Q: How can a nanobody grip a site made largely of loops, where glycines offer little but backbone and charged side chains lie beside aromatic ones? The target is a DUF1883 domain-containing protein from Achromobacter sp. AONIH1.

Target sequence: MDFLHKREYLHEGDVVVVDCSHRCNIWVTNDTNFSNYKNGRQYRGYGGGYTQLPARIPIPSTGYWNITLDLGGGSANIRHSIQILKA

Starting nanobody: QVQLQESGGGTVQPGGSLKLSCSAAPESFGNINTMGWFRQAPGQEREFVAGILWLGDSTYYADSVKGRFTISRDNAMNAVYLQMNSVKAEDTAVYYCAASYRPLLRFRESSFGYWGQGTQVTVSS

The two are predicted to dock like this:
Amino acid sequence: MDFLHKREYLHEGDVVVVDCSHRCNIWVTNDTNFSNYKNGRQYRGYGGGYTQLPARIPIPSTGYWNITLDLGGGSANIRHSIQILKA
Amino acid sequence: QVQLQESGGGTVQPGGSLKLSCSAAPESFGNINTMGWFRQAPGQEREFVAGILWLGDSTYYADSVKGRFTISRDNAMNAVYLQMNSVKAEDTAVYYCAASYRPLLRFRESSFGYWGQGTQVTVSS
Repeated sequence: MDFLHKREYLHEGDVVVVDCSHRCNIWVTNDTNFSNYKNGRQYRGYGGGYTQLPARIPIPSTGYWNITLDLGGGSANIRHSIQILKA
Repeated sequence: QVQLQESGGGTVQPGGSLKLSCSAAPESFGNINTMGWFRQAPGQEREFVAGILWLGDSTYYADSVKGRFTISRDNAMNAVYLQMNSVKAEDTAVYYCAASYRPLLRFRESSFGYWGQGTQVTVSS
């Protein structure tokens, strides 16, 4: 699989905290945009490329969110953690 | 939305060379992360040929074409090319250009969101 993926029910004001052993792209998307991401279509989300970790991504509304990590096409054994800080 | 246009198809003799081109109508270089070439011969499934990641210039090839075909890109033109050398009869197919808005490690058909119309390549003596 080209990316790591976790789907979570989150609340407005929660903060997704992601740490990773490598520079990575981190996206937080709704289900529609995750489907677009997975299928290679244009997508929208919160996040981007992170070189300073841990990354902190605030959740803008209550609902299901998809947290994804990819290495921009790189291949490596990565160590990562995803924590949710409740509001 | 990405609009892909292939060109350069035609008839070529076995052992010869042909260069295919694919251009993207949208201008945003940063939105396309992966481009690739697939091909489909009559009565067969569409198969991966070659792929290139937009960042880092990593290239990938199907075993059947490795060493004979080269994928390359031109960032200013938002275009990708397939140089086909030492072509064989089994290379006869419609060649499709494809694009994905995410970086890929596995070049599955379902991971490409946008496709060209295809260009015919025929290898015959």

A: It has to match shape and charge while giving exposed backbone some hydrogen-bond partners. Every structure and outcome here is computed rather than measured. Numbering runs sequentially along each chain, with no antibody scheme.

At the start, the binder works mostly through its CDR3 loop. Its Tyr101 lies against the target's Arg41, Gln42 and Tyr43, and its Arg102 forms a salt bridge with the target's Asp2.

Q: Verdict on the binder mutation L104I?

A: Predicted beneficial, so it enters the working design. At this CDR3 position, leucine and isoleucine both only graze the target's Asp2, so contacts don't explain the gain. Isoleucine branches nearer the backbone and may suit the loop's shape better.

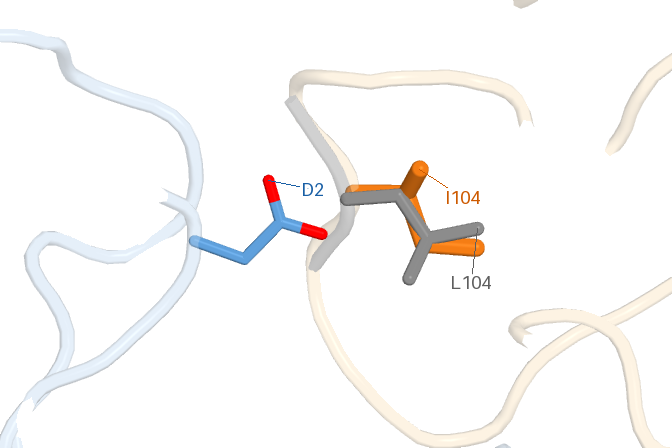
L104I near target Asp2, with the old side chain gray, the new one orange and target residues blue. Dashes in these pictures mark polar contacts in a single prediction; the text counts only contacts that most of the models share.

Q: Give me a call on Y101R, R102M, R106Q and S111D together: keep, cut, or indifferent?

A: Cut; predicted binding worsens sharply, and the mutant has no reliable placement on the target. The binder gives up the ring of Tyr101 and the charge that pairs Arg102 with target Asp2, while its new Arg101 could repel target Arg41. These are plausible costs, but the four CDR3 mutations can't be separated here.

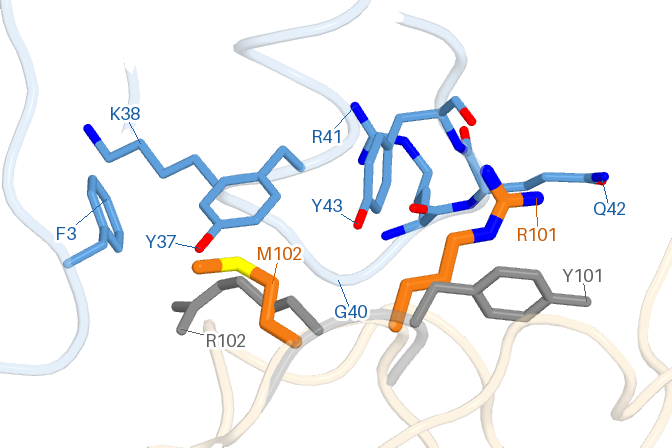
R102M and Y101R overlaid on the earlier pose, with target Phe3, Tyr37, Lys38 and Gly40 through Tyr43.

Q: Does the Y101F mutant hold on to the target more tightly?

A: Seemingly not; its modelled grip stays similar, and the working design is unchanged. Phenylalanine keeps the backbone hydrogen bond to target Gly40 and rests against Arg41 and Gln42, though no longer Tyr43. The tyrosine hydroxyl appears dispensable.

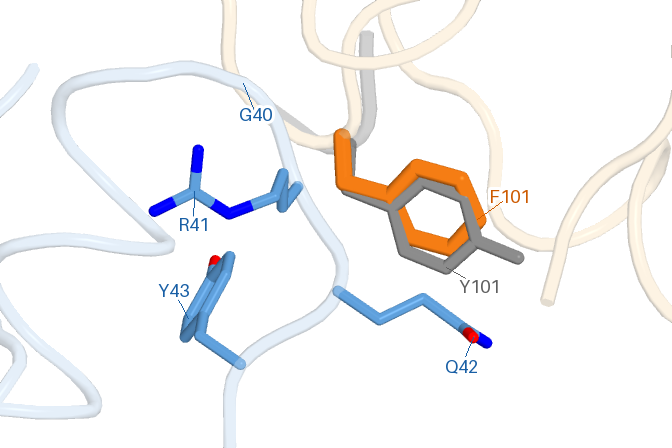
Y101F with target Gly40, Arg41, Gln42 and Tyr43.

Q: Verdict on G113Y?

A: Strongly detrimental in the prediction, so glycine stays. The binder's Gly113, in CDR3, hydrogen-bonds backbone to backbone with target Asn39. With tyrosine, no convincing complex emerges, perhaps because that close approach leaves no room for a ring.

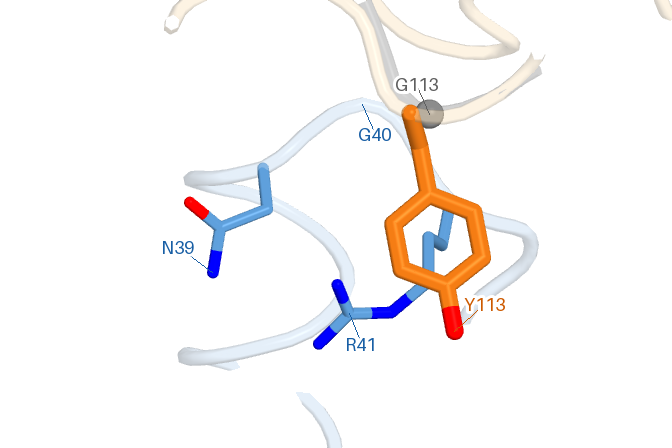
G113Y overlaid on the earlier pose, with target Asn39, Gly40 and Arg41.

Q: Your call on R106H: keep, cut, or indifferent?

A: Indifferent; predicted binding is flat, and it isn't carried forward. Histidine retains this CDR3 position's backbone hydrogen bond to target Asp2, adds a side-chain bond to it and leans on target Met1. The binder's Tyr101 meanwhile trades packing against target Tyr43 for a hydrogen bond to Gln42. Extra contacts need not bring a net gain.

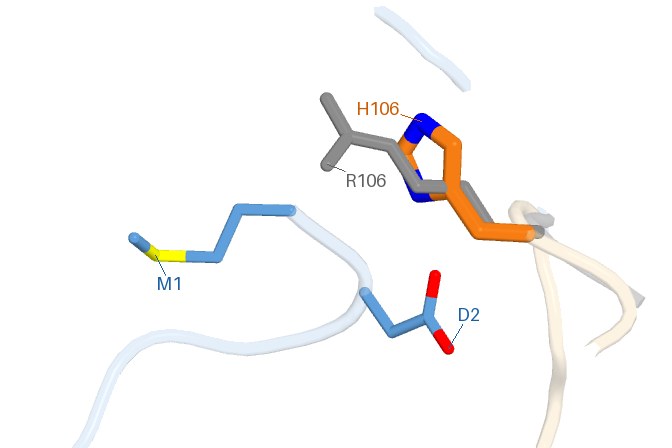
R106H with target Met1 and Asp2.

Q: Does the mutant with P103Y and G113E hold on more tightly?

A: Seemingly not; its predicted grip loosens greatly, with no dependable pose, and both are dropped. The binder's Pro103 had nestled against target Asp70 and Gly72. Replacing it may relax a useful bend in CDR3, while glutamate may crowd the approach to target Asn39. Either could be responsible.

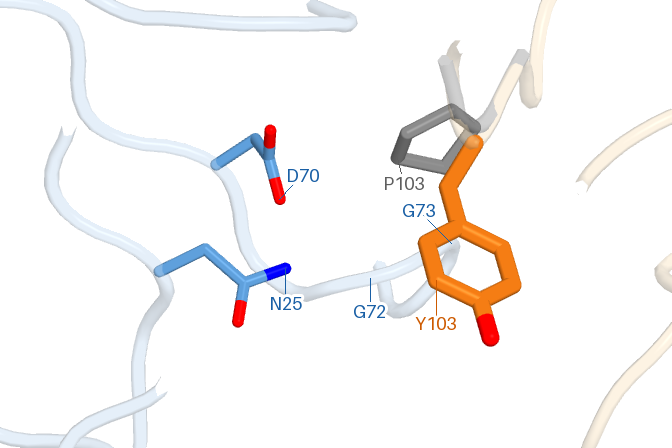
P103Y overlaid on the earlier pose, with target Asn25, Asp70, Gly72 and Gly73.

Q: Verdict on G113Q?

A: Predicted to be very detrimental, and discarded. Glutamine is flexible and uncharged, yet the mutant can't be placed with confidence. Every replacement tried here adds bulk, which suggests that pairing with the backbone of target Asn39 depends on glycine's small size or its unusual backbone freedom.

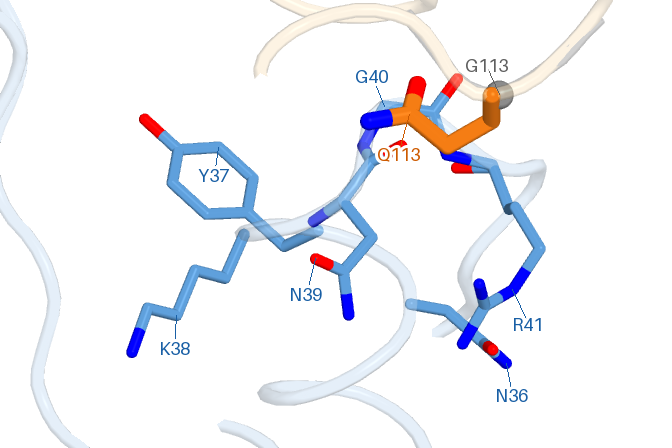
G113Q overlaid on the earlier pose, with target Asn36 through Arg41.

Q: Keep, cut, or indifferent on S111G?

A: Indifferent; computed binding holds level, so serine remains. The binder's Ser111, in CDR3, only brushes target Asp2, Lys38, Asn39 and Gly40, and glycine still skims all but Asp2. The hydroxyl seems to contribute little.

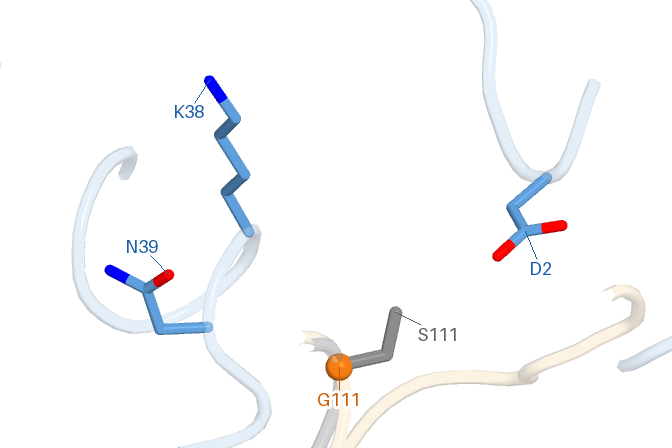
S111G with target Asp2, Lys38 and Asn39.

Q: Does I104Y tighten the hold?

A: Seemingly not; the modelled grip is far looser, and isoleucine stays. The binder's Ile104 hardly meets target Asp2, yet tyrosine leaves the bound arrangement uncertain. A large ring may distort CDR3 or crowd the target, so even a position with little contact can have limited room.

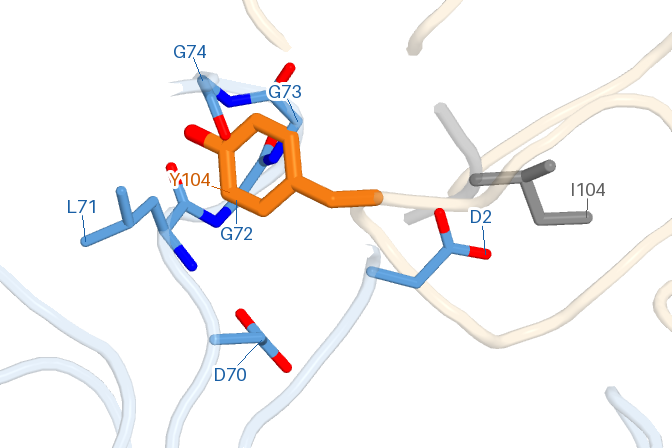
I104Y overlaid on the earlier pose, with target Asp2 and Asp70 through Gly74.

Q: Verdict on L53D, W54R, L105A and R106H together?

A: Beneficial by prediction, and all four join the working design. In CDR2, binder position 53 gives up its packing against target Gly73, position 54 has no lasting contact before or after, and neighboring Leu55 loses its contact with target Gly72.

In CDR3, Ala105 keeps the backbone hydrogen bond and packing with target Asp2 but sheds leucine's contacts with target Gly73 and Ser75. The binder's His106 adds packing against target Met1 and a hydrogen bond to Asp2, and its Arg102 now also presses against that aspartate. A better fit around the target's N-terminus may be the reason, but no single mutation earns the credit, and R106H alone is neutral.

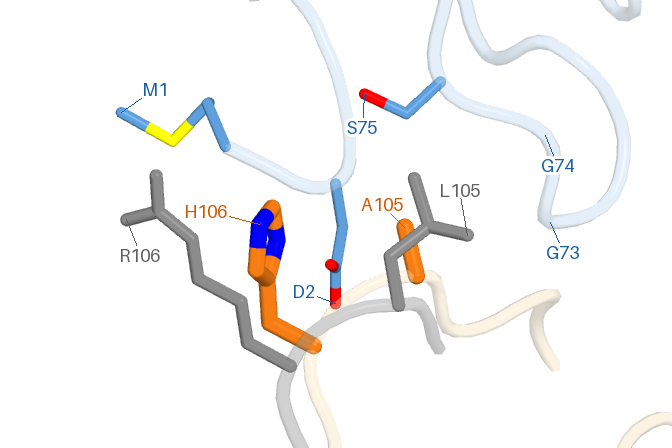
L105A and R106H with target Met1, Asp2, Gly73, Gly74 and Ser75.

Q: Give me a call on R102S: keep, cut, or indifferent?

A: Cut; expected binding falls steeply. Besides its salt bridge to target Asp2, the binder's Arg102 lies against target Phe3, Tyr37 and Lys38 and hydrogen-bonds to the backbone of the latter two. Serine is uncharged and presumably too short to link the target's N-terminus to that helix.

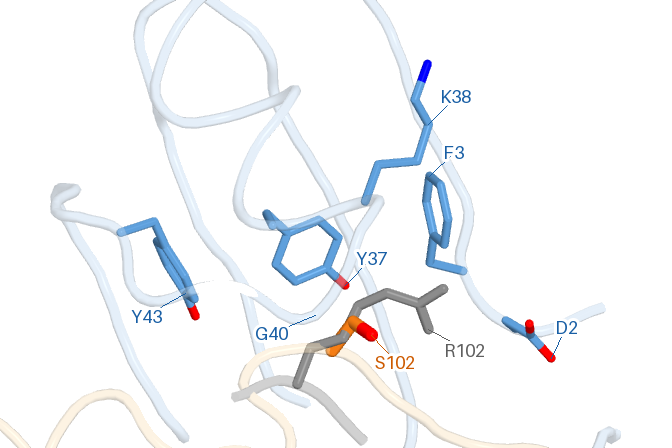
R102S with target Asp2, Phe3, Tyr37, Lys38, Gly40 and Tyr43.

Q: Does the P103K mutant hold on more tightly?

A: Seemingly not; its predicted grip weakens greatly, so proline stays. Lysine still touches target Gly72 but loses proline's contact with target Asp70, despite their opposite charges. Proline's compact, rigid ring probably matters more here than a possible charge pair.

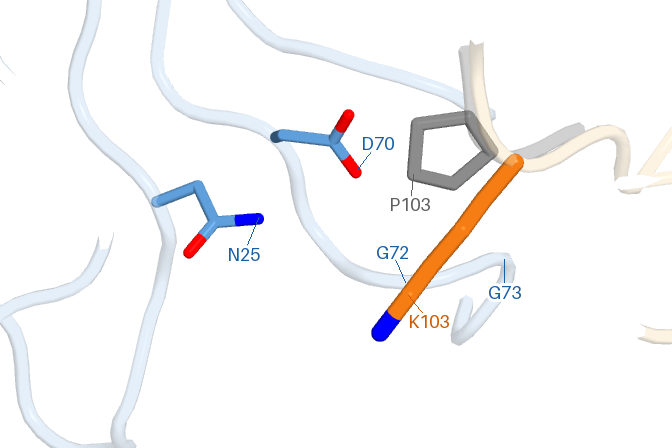
P103K with target Asn25, Asp70, Gly72 and Gly73.

Q: Verdict on D53N with Y101F?

A: Predicted beneficial; both are carried forward. Binder position 53 loses its charge and still has no stable target contact. The binder's Phe101 preserves tyrosine's contacts with target Gly40 through Tyr43, while its His106 swaps a hydrogen bond to target Asp2 for one to the backbone of Met1. Y101F alone is neutral in an earlier background, which hints at a role for D53N or the combination, but the contacts don't settle it.

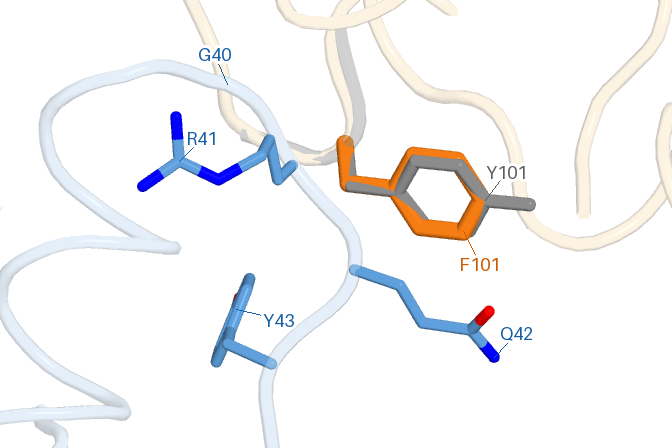
Y101F beside target Gly40, Arg41, Gln42 and Tyr43.

Q: Keep, cut, or indifferent on F101E, P103A, I104V and S111N together?

A: Cut; modelled binding is much worse, with no trustworthy pose. The binder loses both the aromatic ring lying along target Arg41 through Tyr43 and the proline against target Asp70 and Gly72. Any attraction between glutamate and target Arg41 apparently can't compensate, though the blame can't be divided among the four.

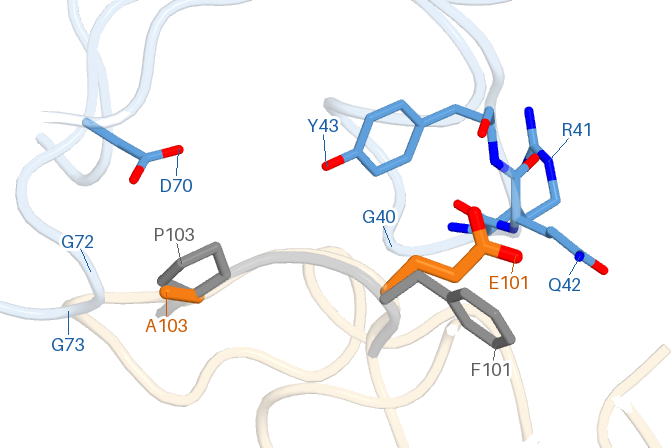
F101E and P103A overlaid on the earlier pose, with target Gly40 through Tyr43, Asp70, Gly72 and Gly73.

Q: Does S100G give a tighter hold?

A: Seemingly not; the computed grip loosens, and serine stays. Either residue at this CDR3 position just grazes target Gly40. Elsewhere, binder Arg102 loses packing against target Lys38, while binder Ala105 reaches target Gly73 and His106 regains its hydrogen bond to target Asp2. Those mixed shifts give no clear explanation; glycine may make the loop too flexible.

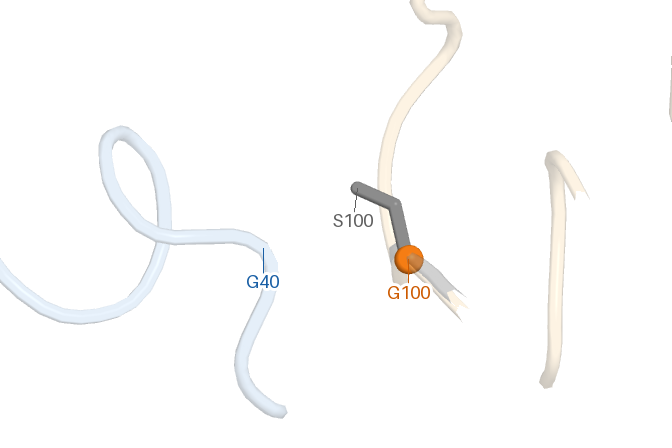
S100G with target Gly40.

Q: Verdict on F101L?

A: Severely detrimental, as modelled, so phenylalanine stays. Leucine keeps the backbone bond to target Gly40 and contact with Arg41 and Gln42, but misses Tyr43. The binder's Arg102 also loses packing against target Asp2, though His106 gains a hydrogen bond there. Since the lone Y101F mutant loses target Tyr43 without penalty, the likelier cost is losing a flat aromatic face.

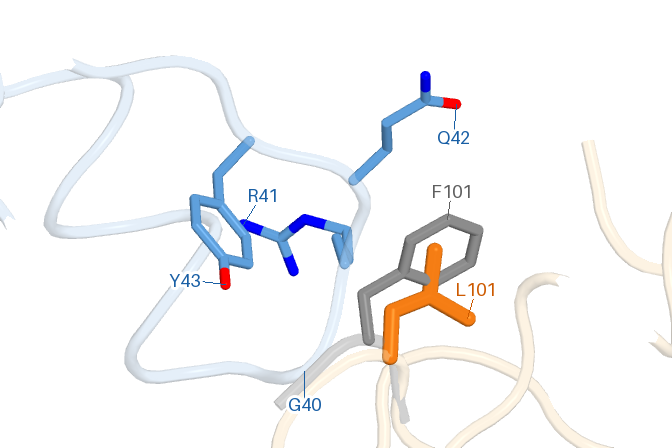
F101L with target Gly40, Arg41, Gln42 and Tyr43.

Q: Your call on S100N with I104S: keep, cut, or indifferent?

A: Cut; predicted binding drops heavily, and no clear pose remains. The binder's Ser100 only skims target Gly40, as its Ile104 does target Asp2 and Gly73, so direct contacts explain little. Enlarging the first or making the second small and polar may disturb the shape of CDR3.

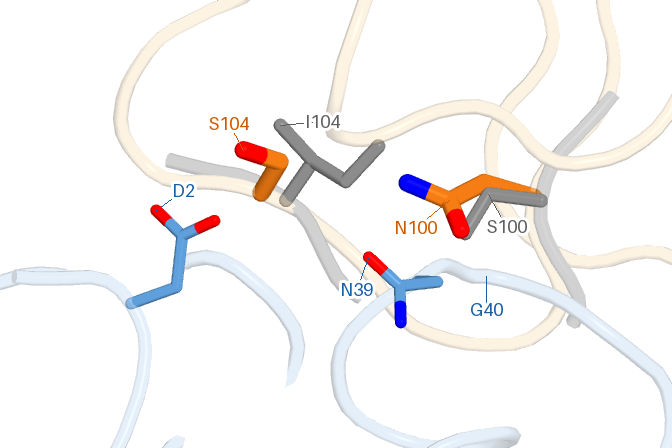
I104S and S100N overlaid on the earlier pose, with target Asp2, Asn39 and Gly40.

Q: Does the Y60H mutant hold on more tightly?

A: Seemingly yes; its predicted grip improves, and it becomes the working design. The binder's Tyr60, in CDR2, has only glancing contact with target Gly73, and histidine makes no persistent contact at all. The contacts leave this gain unexplained.

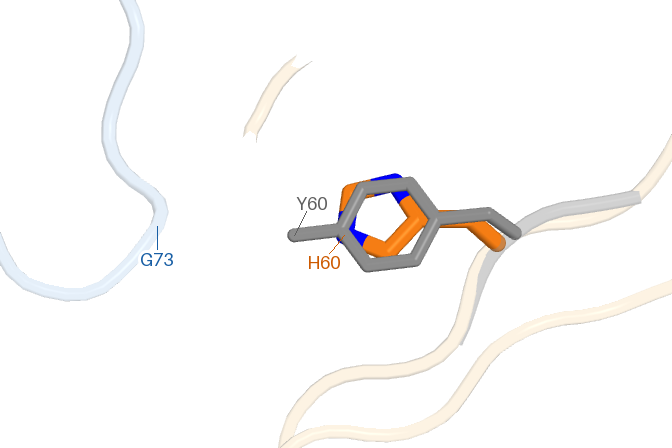
Y60H with target Gly73.

Q: Which design comes out best overall?

A: This working design, which is predicted to bind far better than the start and has a confidently modelled interface. Relative to the start, it carries L53N, W54R, Y60H, Y101F, L104I, L105A and R106H.

Final sequence: QVQLQESGGGTVQPGGSLKLSCSAAPESFGNINTMGWFRQAPGQEREFVAGINRLGDSTHYADSVKGRFTISRDNAMNAVYLQMNSVKAEDTAVYYCAASFRPIAHFRESSFGYWGQGTQVTVSS

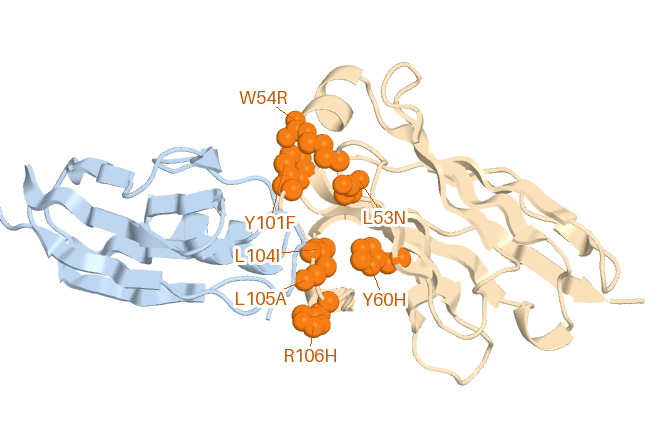
The whole final complex, with the target pale blue, the binder pale orange and side chains that differ from the start as orange spheres.

Q: So what does this target want from a binder?

A: The predictions favor an interface carried by CDR3. That means an aromatic ring at binder position 101 along target Arg41 through Tyr43, and arginine at 102 to join target Asp2 to the backbone of Tyr37 and Lys38. They favor proline at 103 against target Asp70 and Gly72, and glycine at 113 for backbone pairing with target Asn39. The binder's Tyr114 also meets target Arg41 and Gln42, though no mutant tests it.

Around that core, they favor binder Ser100 and Ile104, possibly for loop shape, and His60 in CDR2. The binder's Ala105 and His106 fit the target's N-terminus, but like its polar Asn53 and Arg54, they improve the prediction only as members of combinations. The changes to avoid are removing the ring at binder position 101, shortening Arg102, replacing Pro103, putting glycine at 100 or a large ring at 104, and adding bulk at 113.